What a nanobody meets on the strands of a RusA-family nuclease

An arginine stands on one of the strands of this target, its positive charge offered to whatever protein settles over it. Around it lies a mixed surface: valines, threonines and a histidine on neighbouring strands, more charged residues toward the edges, and a helix with two acidic side chains. The target is a RusA family crossover junction endodeoxyribonuclease from the Bacillus cereus group, and the sequence here may be one domain of it. RusA enzymes cut the four-way DNA junctions that form during recombination.

Target sequence: MVRHFVVPGRAQAKQRPRLYRGVAYTPQATKDYEAKMRNEYVEAYENEDPLQGDLTVTVRVYFNKKNHGDLDNYVKTLDGLNKVAWVDDKQIKEIHAFLVIDKTVEERMEITISPLQ

The binder is a nanobody, a single antibody domain that reaches its target mainly through three loops, CDR1, CDR2 and CDR3. Its residues are numbered in order along the chain shown, not by an antibody scheme.

Starting nanobody: QVQLVETGGGLVQAGGSLRLSCAASGRGVSLKPIAWFRQAPGTEREFVALIYDFGVTEYADSVKGRFVISRDNDKNMAYLQMNSLKSEDTAIYYCGALDPNNRKGPRSPGAKYYWGQGTQVTVSS

Folding the sequences together gives this model.
Amino acid sequence: MVRHFVVPGRAQAKQRPRLYRGVAYTPQATKDYEAKMRNEYVEAYENEDPLQGDLTVTVRVYFNKKNHGDLDNYVKTLDGLNKVAWVDDKQIKEIHAFLVIDKTVEERMEITISPLQ
Amino acid sequence: QVQLVETGGGLVQAGGSLRLSCAASGRGVSLKPIAWFRQAPGTEREFVALIYDFGVTEYADSVKGRFVISRDNDKNMAYLQMNSLKSEDTAIYYCGALDPNNRKGPRSPGAKYYWGQGTQVTVSS
């Protein structure tokens, strides 16, 4: 079973947890983007059970300017799909990730989840 | 912006083969998923096959093992090789590139695509 969906808008790189008085917390921008990703996934695959078995994930992140962050930090936002698109992050055995920089594109993230081959 | 043109439709005898072509043009089309849908009179448009730019494919159960989707990203072409055709395959076949504003699964009848004009396939007994 292959699943494909789009998160519209400029991608937000996953920020590291920050410390306040020795307590770790996740910045709100990271939480908001992961929630947006979950919502877009659910919109595309309403009432579908989380995927079982080993998975490959392909990610394309589109920017219309060269002022983007590091690709690996966009990939980390996939953590927002844990227990939603798949049962456990350990199912992800393979990730293919791409930045696409083109002045004419609408900024977005495209995600495709497929069985491991 | 994004335009798709289907060719290769026609009349064919049951058990025969036909190859459809889809010429795509427009910015970024080489990265878009490309699908074939079909529609017989009085029915909803139904999913046939889908191919991603990185080569992963999906097929409707009704065509698995008989149809093969392929693409050539350098030429912005997609193809549907249709083998072992049945009268039930008679329909207008539409090629589409997935719209980045689409909110549904790509196989959904309501999924947003940039569509071609369609090409008629008629399978006679």
């Amino acid at each position: 079973m292959v699943r494909h969906f789009v998160v519209p808008g400029r991608a937000q790189a996953k920020q590291r947890p920050r410390l306040y008085r020795g307590v770790a917390y996740t910045p709100q921008a990271t939480k908001d983007y992961e929630a947006k990703m979950r919502n877009e996934y659910v919109e595309a695959y309403e009432n579908e059970d989380p995927l079982q078995g080993d998975l490959t994930v392909t990610v394309r992140v589109y920017f219309n300017k060269k002022n983007h962050g590091d690709l690996d930090n966009y990939v980390k936002t996939l953590d927002g799909l844990n227990k939603v698109a798949w049962v456990d992050d350990k199912q992800i055995k393979e990730i293919h990730a791409f930045l696409v920089i083109d002045k004419t594109v609408e900024e977005r993230m495209e995600i495709t989840i497929s069985p491991l081959q | 912006q994004v335009q798709l043109v289907e060719t290769g439709g026609g009349l064919v005898q049951a058990g025969g083969s036909l190859r459809l072509s889809c010429a795509a043009s427009g910015r970024g089309v080489s990265l878009k998923p490309i699908a074939w849908f079909r529609q017989a009179p009085g029915t909803e448009r139904e999913f046939v096959a889908l191919i991603y730019d990185f080569g992963v494919t999906e097929y409707a159960d009704s065509v698995k093992g008989r149809f093969v989707i392929s693409r050539d990203n350098d030429k912005n072409m997609a193809y549907l090789q249709m083998n072992s055709l049945k009268s039930e395959d008679t329909a207008i076949y539409y090629c589409g590139a997935l719209d980045p504003n689409n909110r549904k699964g790509p196989r959904s009848p309501g999924a947003k695509y940039y569509w071609g004009q369609g090409t008629q396939v008629t399978v006679s007994s």

Every structure and every outcome below comes from computation, not from an experiment, so whether any of these designs binds in reality is unknown.

The strand arginine is R60, and in the starting model the binder's D53, in CDR2, forms a salt bridge with it. Nearby in CDR2, Y52 lies against the target's V2, H4 and T112, F54 covers T58 and T112, and V56 and E58 both rest on V2. From CDR3, the binder's R103 pairs with E40 on the target's helix, P106 sits against H4 and P100 against R108. From CDR1, R27 touches T104. Each trial below changes the current lead, and a change is kept only if the prediction improves.

Trial 1 is the substitution G105->A in CDR3. The glycine has no side chain and makes only slight contact with the target's A44 and Y45. With alanine, predicted affinity rises by a large margin, and the substitution is carried forward. A105 now rests against Y45. The added methyl group probably helps by giving the tyrosine a small nonpolar surface to meet, and alanine also makes the loop less flexible than glycine does.

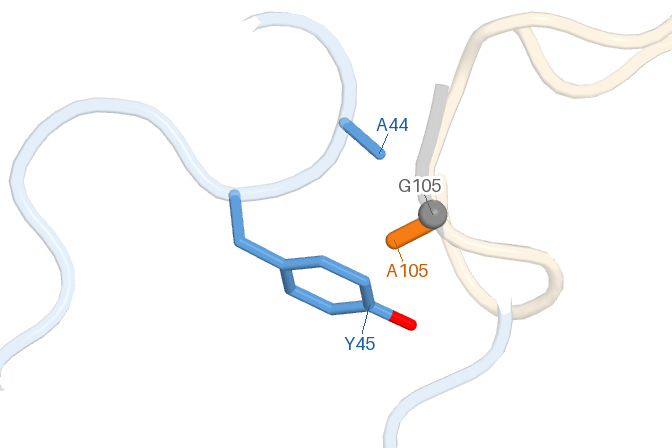
Close-up of G105->A beside the target's A44 and Y45, with the old side chain in gray, the new one in orange and the target's residues in blue. Only one of the repeated predictions is pictured each time, with dashes for its possible hydrogen bonds; the text counts only contacts that most of the models share.

Trial 2 turns to the next residue, P106->L. The proline lies against H4 of the target. The modelled interface deteriorates badly, and P106 stays. The model gives no dependable placement for the leucine, so there are no new contacts to read. One plausible reason is size: leucine's longer, more flexible side chain may not fit where the compact proline did.

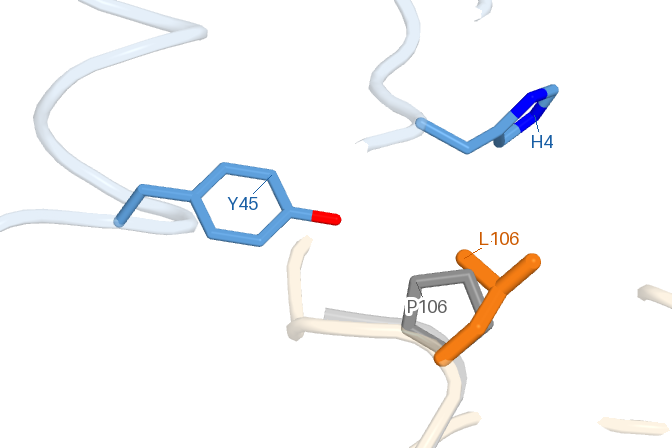
Close-up of P106->L with the target's H4 and Y45.

Trial 3 pairs P33->R in CDR1 with P106->E in CDR3. P33 only grazes H4, while P106 sits firmly on it. Together the two substitutions make the modelled interaction much weaker, and neither is kept. The model cannot place either new side chain with confidence. Both swaps put a long, charged group where a compact nonpolar one had been, which may be costly near H4, but the trial cannot say which of them does the harm.

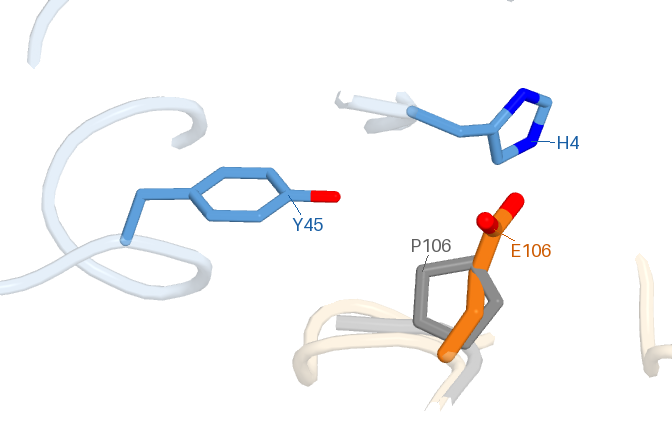
Close-up of P106->E, laid onto the earlier design's pose, with the target's H4 and Y45.

Trial 4 combines L31->V in CDR1 with A105->I in CDR3. L31 covers the target's R60 and V100, and A105 is the alanine gained in the first trial, resting on Y45. Predicted affinity falls steeply, so the current lead is unchanged. Neither new residue has a reliable modelled position. Valine is shorter than leucine and isoleucine much larger than alanine, so a lost contact and a crowded one are both possible, and the pair leaves them tangled.

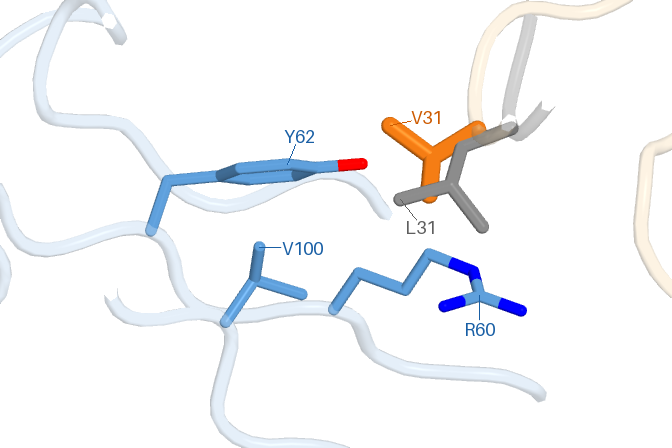
Close-up of L31->V with the target's R60, Y62 and V100.

Trial 5 is G28->L, also in CDR1, where the glycine has no steady contact with the target. Here the modelled interface improves plainly, and L28 joins the current lead. The leucine now packs against D102. An acidic residue is not an obvious partner for a greasy side chain, so the gain more likely comes from extra buried surface, perhaps through the carbon part of D102, than from any matched chemistry.

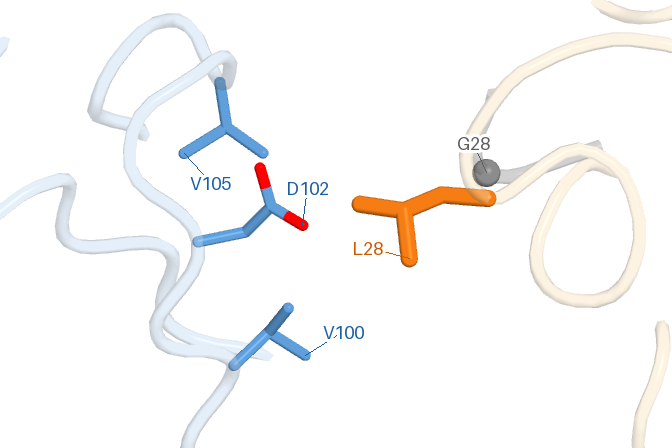
Close-up of G28->L with the target's V100, D102 and V105.

Trial 6 is R103->Y in CDR3, at the arginine that forms the salt bridge with E40. The modelled interaction becomes far weaker, and the arginine remains. No trustworthy position emerges for the tyrosine. The likely reason is charge: tyrosine is neutral at ordinary pH and cannot replace a positive partner for the glutamate.

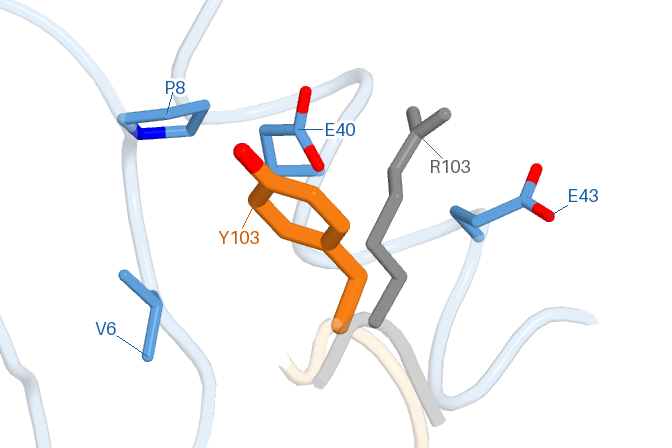
Close-up of R103->Y, laid onto the earlier design's pose, with the target's V6, P8, E40 and E43.

Trial 7 returns to CDR1 with L31->F, again at the leucine over R60 and V100. Predicted affinity drops sharply, and L31 is retained. Yet F31 touches the same two target residues, and the binder's V56 even gains a contact with S114. The contacts therefore do not explain the loss. Phenylalanine's rigid, bulkier ring may simply fit less comfortably, but that is a guess.

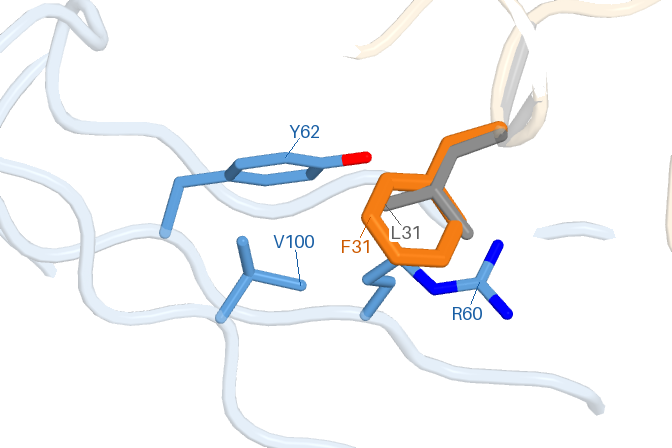
Close-up of L31->F with the target's R60, Y62 and V100.

Trial 8 joins L31->Y to Y52->H. The leucine covers R60 and V100, and the tyrosine in CDR2 lies across V2, H4 and T112. The modelled interface gets much worse, and both substitutions are dropped. Each new side chain still reaches every target residue its predecessor did, so the contact list offers no explanation, and the pair does not show where the fault lies.

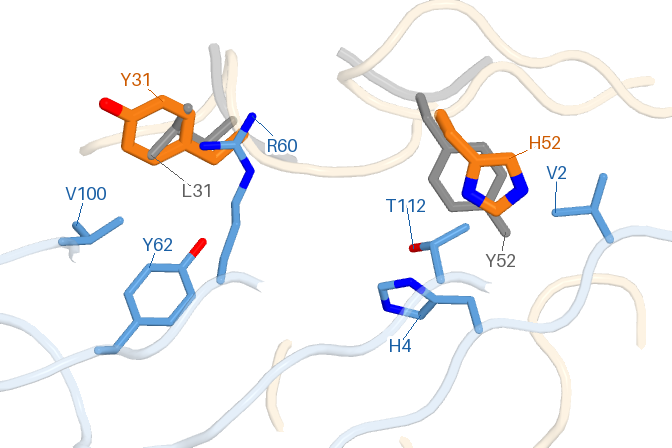
Close-up of L31->Y and Y52->H with the target's V2, H4, R60, Y62, V100 and T112.

Trial 9 tests position 52 alone, with Y52->W. The tyrosine's neighbours are again V2, H4 and T112. A heavy fall in predicted affinity follows, and Y52 stays. The tryptophan keeps all three contacts, but the residues around it lose some of theirs: F54 no longer touches T58, and V56 comes away from V2. Tryptophan's larger ring system may be pushing its neighbours aside.

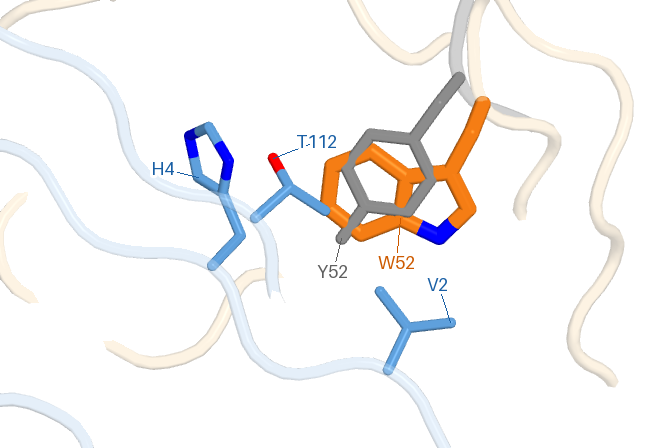
Close-up of Y52->W with the target's V2, H4 and T112.

Trial 10 makes two substitutions in CDR2, Y52->F+E58->D. Y52 lies on V2, H4 and T112, and E58 rests on V2. This time the modelled interaction gets plainly stronger, and both changes enter the current lead. F52 touches the same three residues as before, and D58 still meets V2. Phenylalanine is tyrosine without its hydroxyl, so it costs less to bury against a largely nonpolar patch. That may contribute, but the shorter acid at 58 arrived at the same time, and the credit cannot be divided.

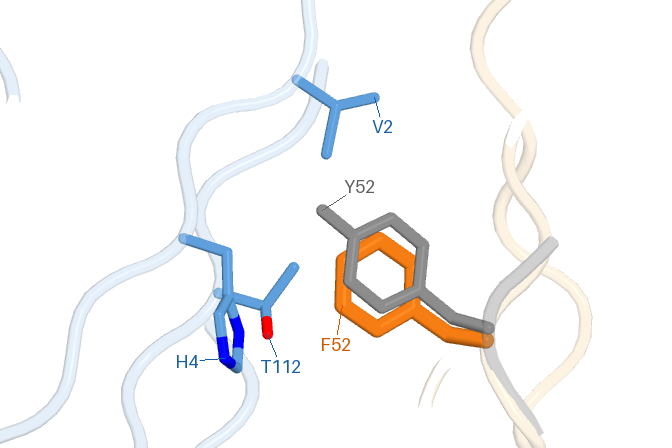
Close-up of Y52->F with the target's V2, H4 and T112.

Trial 11 moves to the start of the CDR3 contacts with P100->S. The proline packs against the target's R108. Predicted affinity holds level, so the proline is kept. S100 leans on R108 just as the proline did. The small polar side chain seems to be an even trade here, perhaps because this contact asks for little more than modest surface.

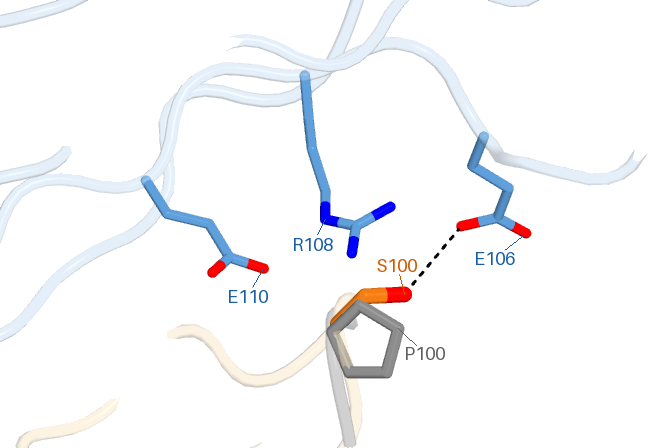
Close-up of P100->S with the target's E106, R108 and E110.

Trial 12 tries a longer polar residue at the same place, P100->Q, once more against R108. The modelled interface is essentially unchanged, and P100 remains. Q100 also packs on R108. The extra length and the amide bring no predicted benefit, which fits a position that tolerates several uncharged side chains.

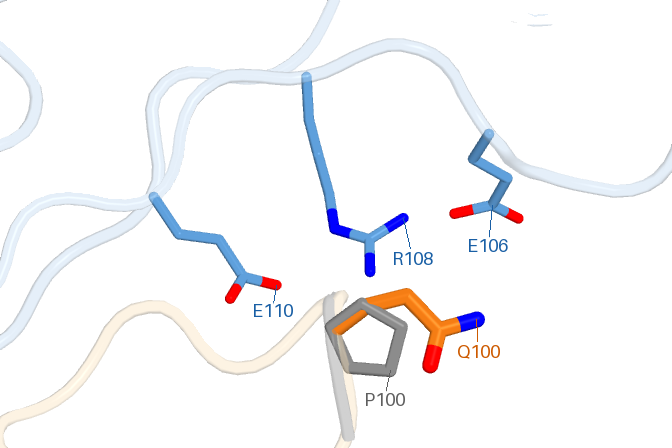
Close-up of P100->Q with the target's E106, R108 and E110.

Trial 13 combines R27->H in CDR1 with P106->V in CDR3. In the current lead, R27 forms a salt bridge with D102 as well as a hydrogen bond to T104, and P106 sits on H4. The prediction neither rises nor falls appreciably, and the lead stands. H27 hydrogen-bonds to both D102 and T104, and V106 keeps its place on H4. Elsewhere, D58 gains a hydrogen bond to the backbone of V2, and L98 comes to rest on H4. Histidine's ability to keep polar contacts may offset the lost salt bridge, though the second substitution clouds the reading.

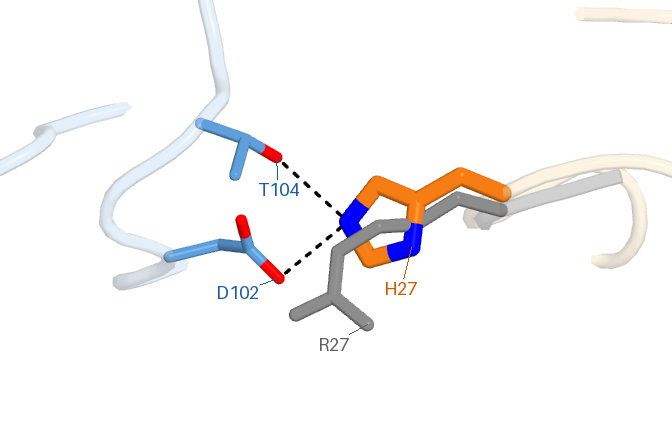
Close-up of R27->H with the target's D102 and T104.

Trial 14 is N102->S+R103->K in CDR3. N102 has no steady contact with the target, while R103 holds the salt bridge with E40. Again there is no real shift in predicted affinity, and neither change is adopted. S102 also stays clear of the target. K103 keeps the salt bridge with E40 and packs on E43 too. Lysine carries the same positive charge as arginine, which probably explains why little is lost.

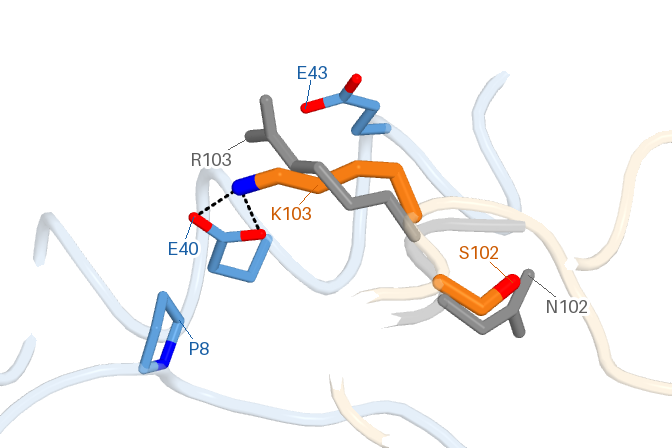
Close-up of N102->S and R103->K with the target's P8, E40 and E43.

Trial 15 pairs F52->L in CDR2 with A105->V in CDR3. F52 covers V2, H4 and T112, and A105 rests on Y45. The modelled interaction weakens severely, and both substitutions are discarded. Neither new side chain can be placed with confidence. Leucine lacks the flat aromatic ring, and valine is bulkier than alanine. Either could be at fault.

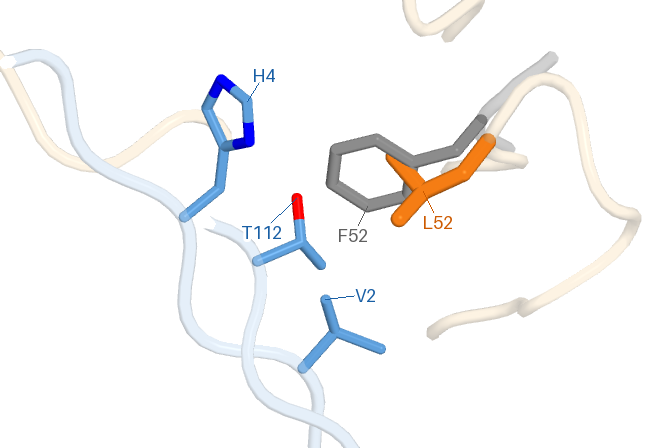
Close-up of F52->L with the target's V2, H4 and T112.

The best design overall is therefore the lead set in trial 10, which carries G28->L, Y52->F, E58->D and G105->A. Its predicted affinity is far above that of the starting nanobody.

Final nanobody: QVQLVETGGGLVQAGGSLRLSCAASGRLVSLKPIAWFRQAPGTEREFVALIFDFGVTDYADSVKGRFVISRDNDKNMAYLQMNSLKSEDTAIYYCGALDPNNRKAPRSPGAKYYWGQGTQVTVSS

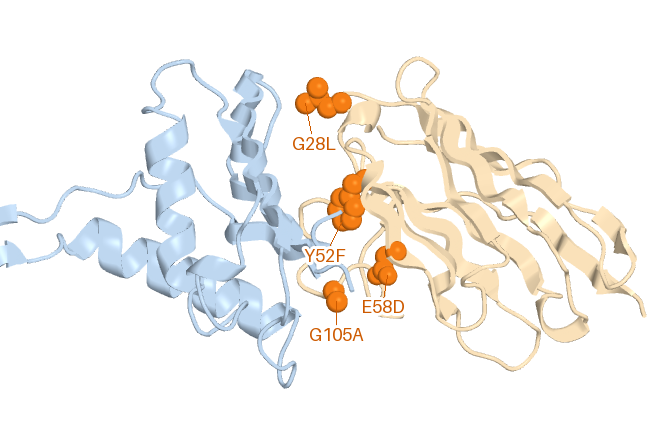
The whole final complex, with the target in pale blue, the binder in pale orange and the side chains that differ from the start as orange spheres.

What does this target want from a binder? Over V2, H4 and T112, the predictions favor a single flat ring at position 52. Phenylalanine serves in the final design, tryptophan alone is heavily penalized, and histidine and leucine fail only in company with other changes. Position 31, over R60 and V100, favors leucine: phenylalanine alone does badly, and valine and tyrosine sit in failed pairs.

Charge matters at the edges. Opposite E40, position 103 needs a positive side chain, with lysine apparently as acceptable as arginine. Near D102 and T104, position 27 suits arginine and seems to accept histidine. D53 faces R60 throughout, but it was never varied, so its importance is inferred from its salt bridge alone.

In CDR3, alanine at 105 is favored over glycine beside Y45, while larger valine and isoleucine appear only in failed pairs. At 106, against H4, proline works and valine seems tolerable, but leucine is best avoided and glutamate is suspect. Position 100 is forgiving. At 28, leucine is favored over glycine, and at 58 a short acid is compatible with the best prediction, though its own share is unknown. The broad lesson is to match the charges at the rim, keep the centre nonpolar and well fitted, and be wary of added bulk even where the contacts appear to survive.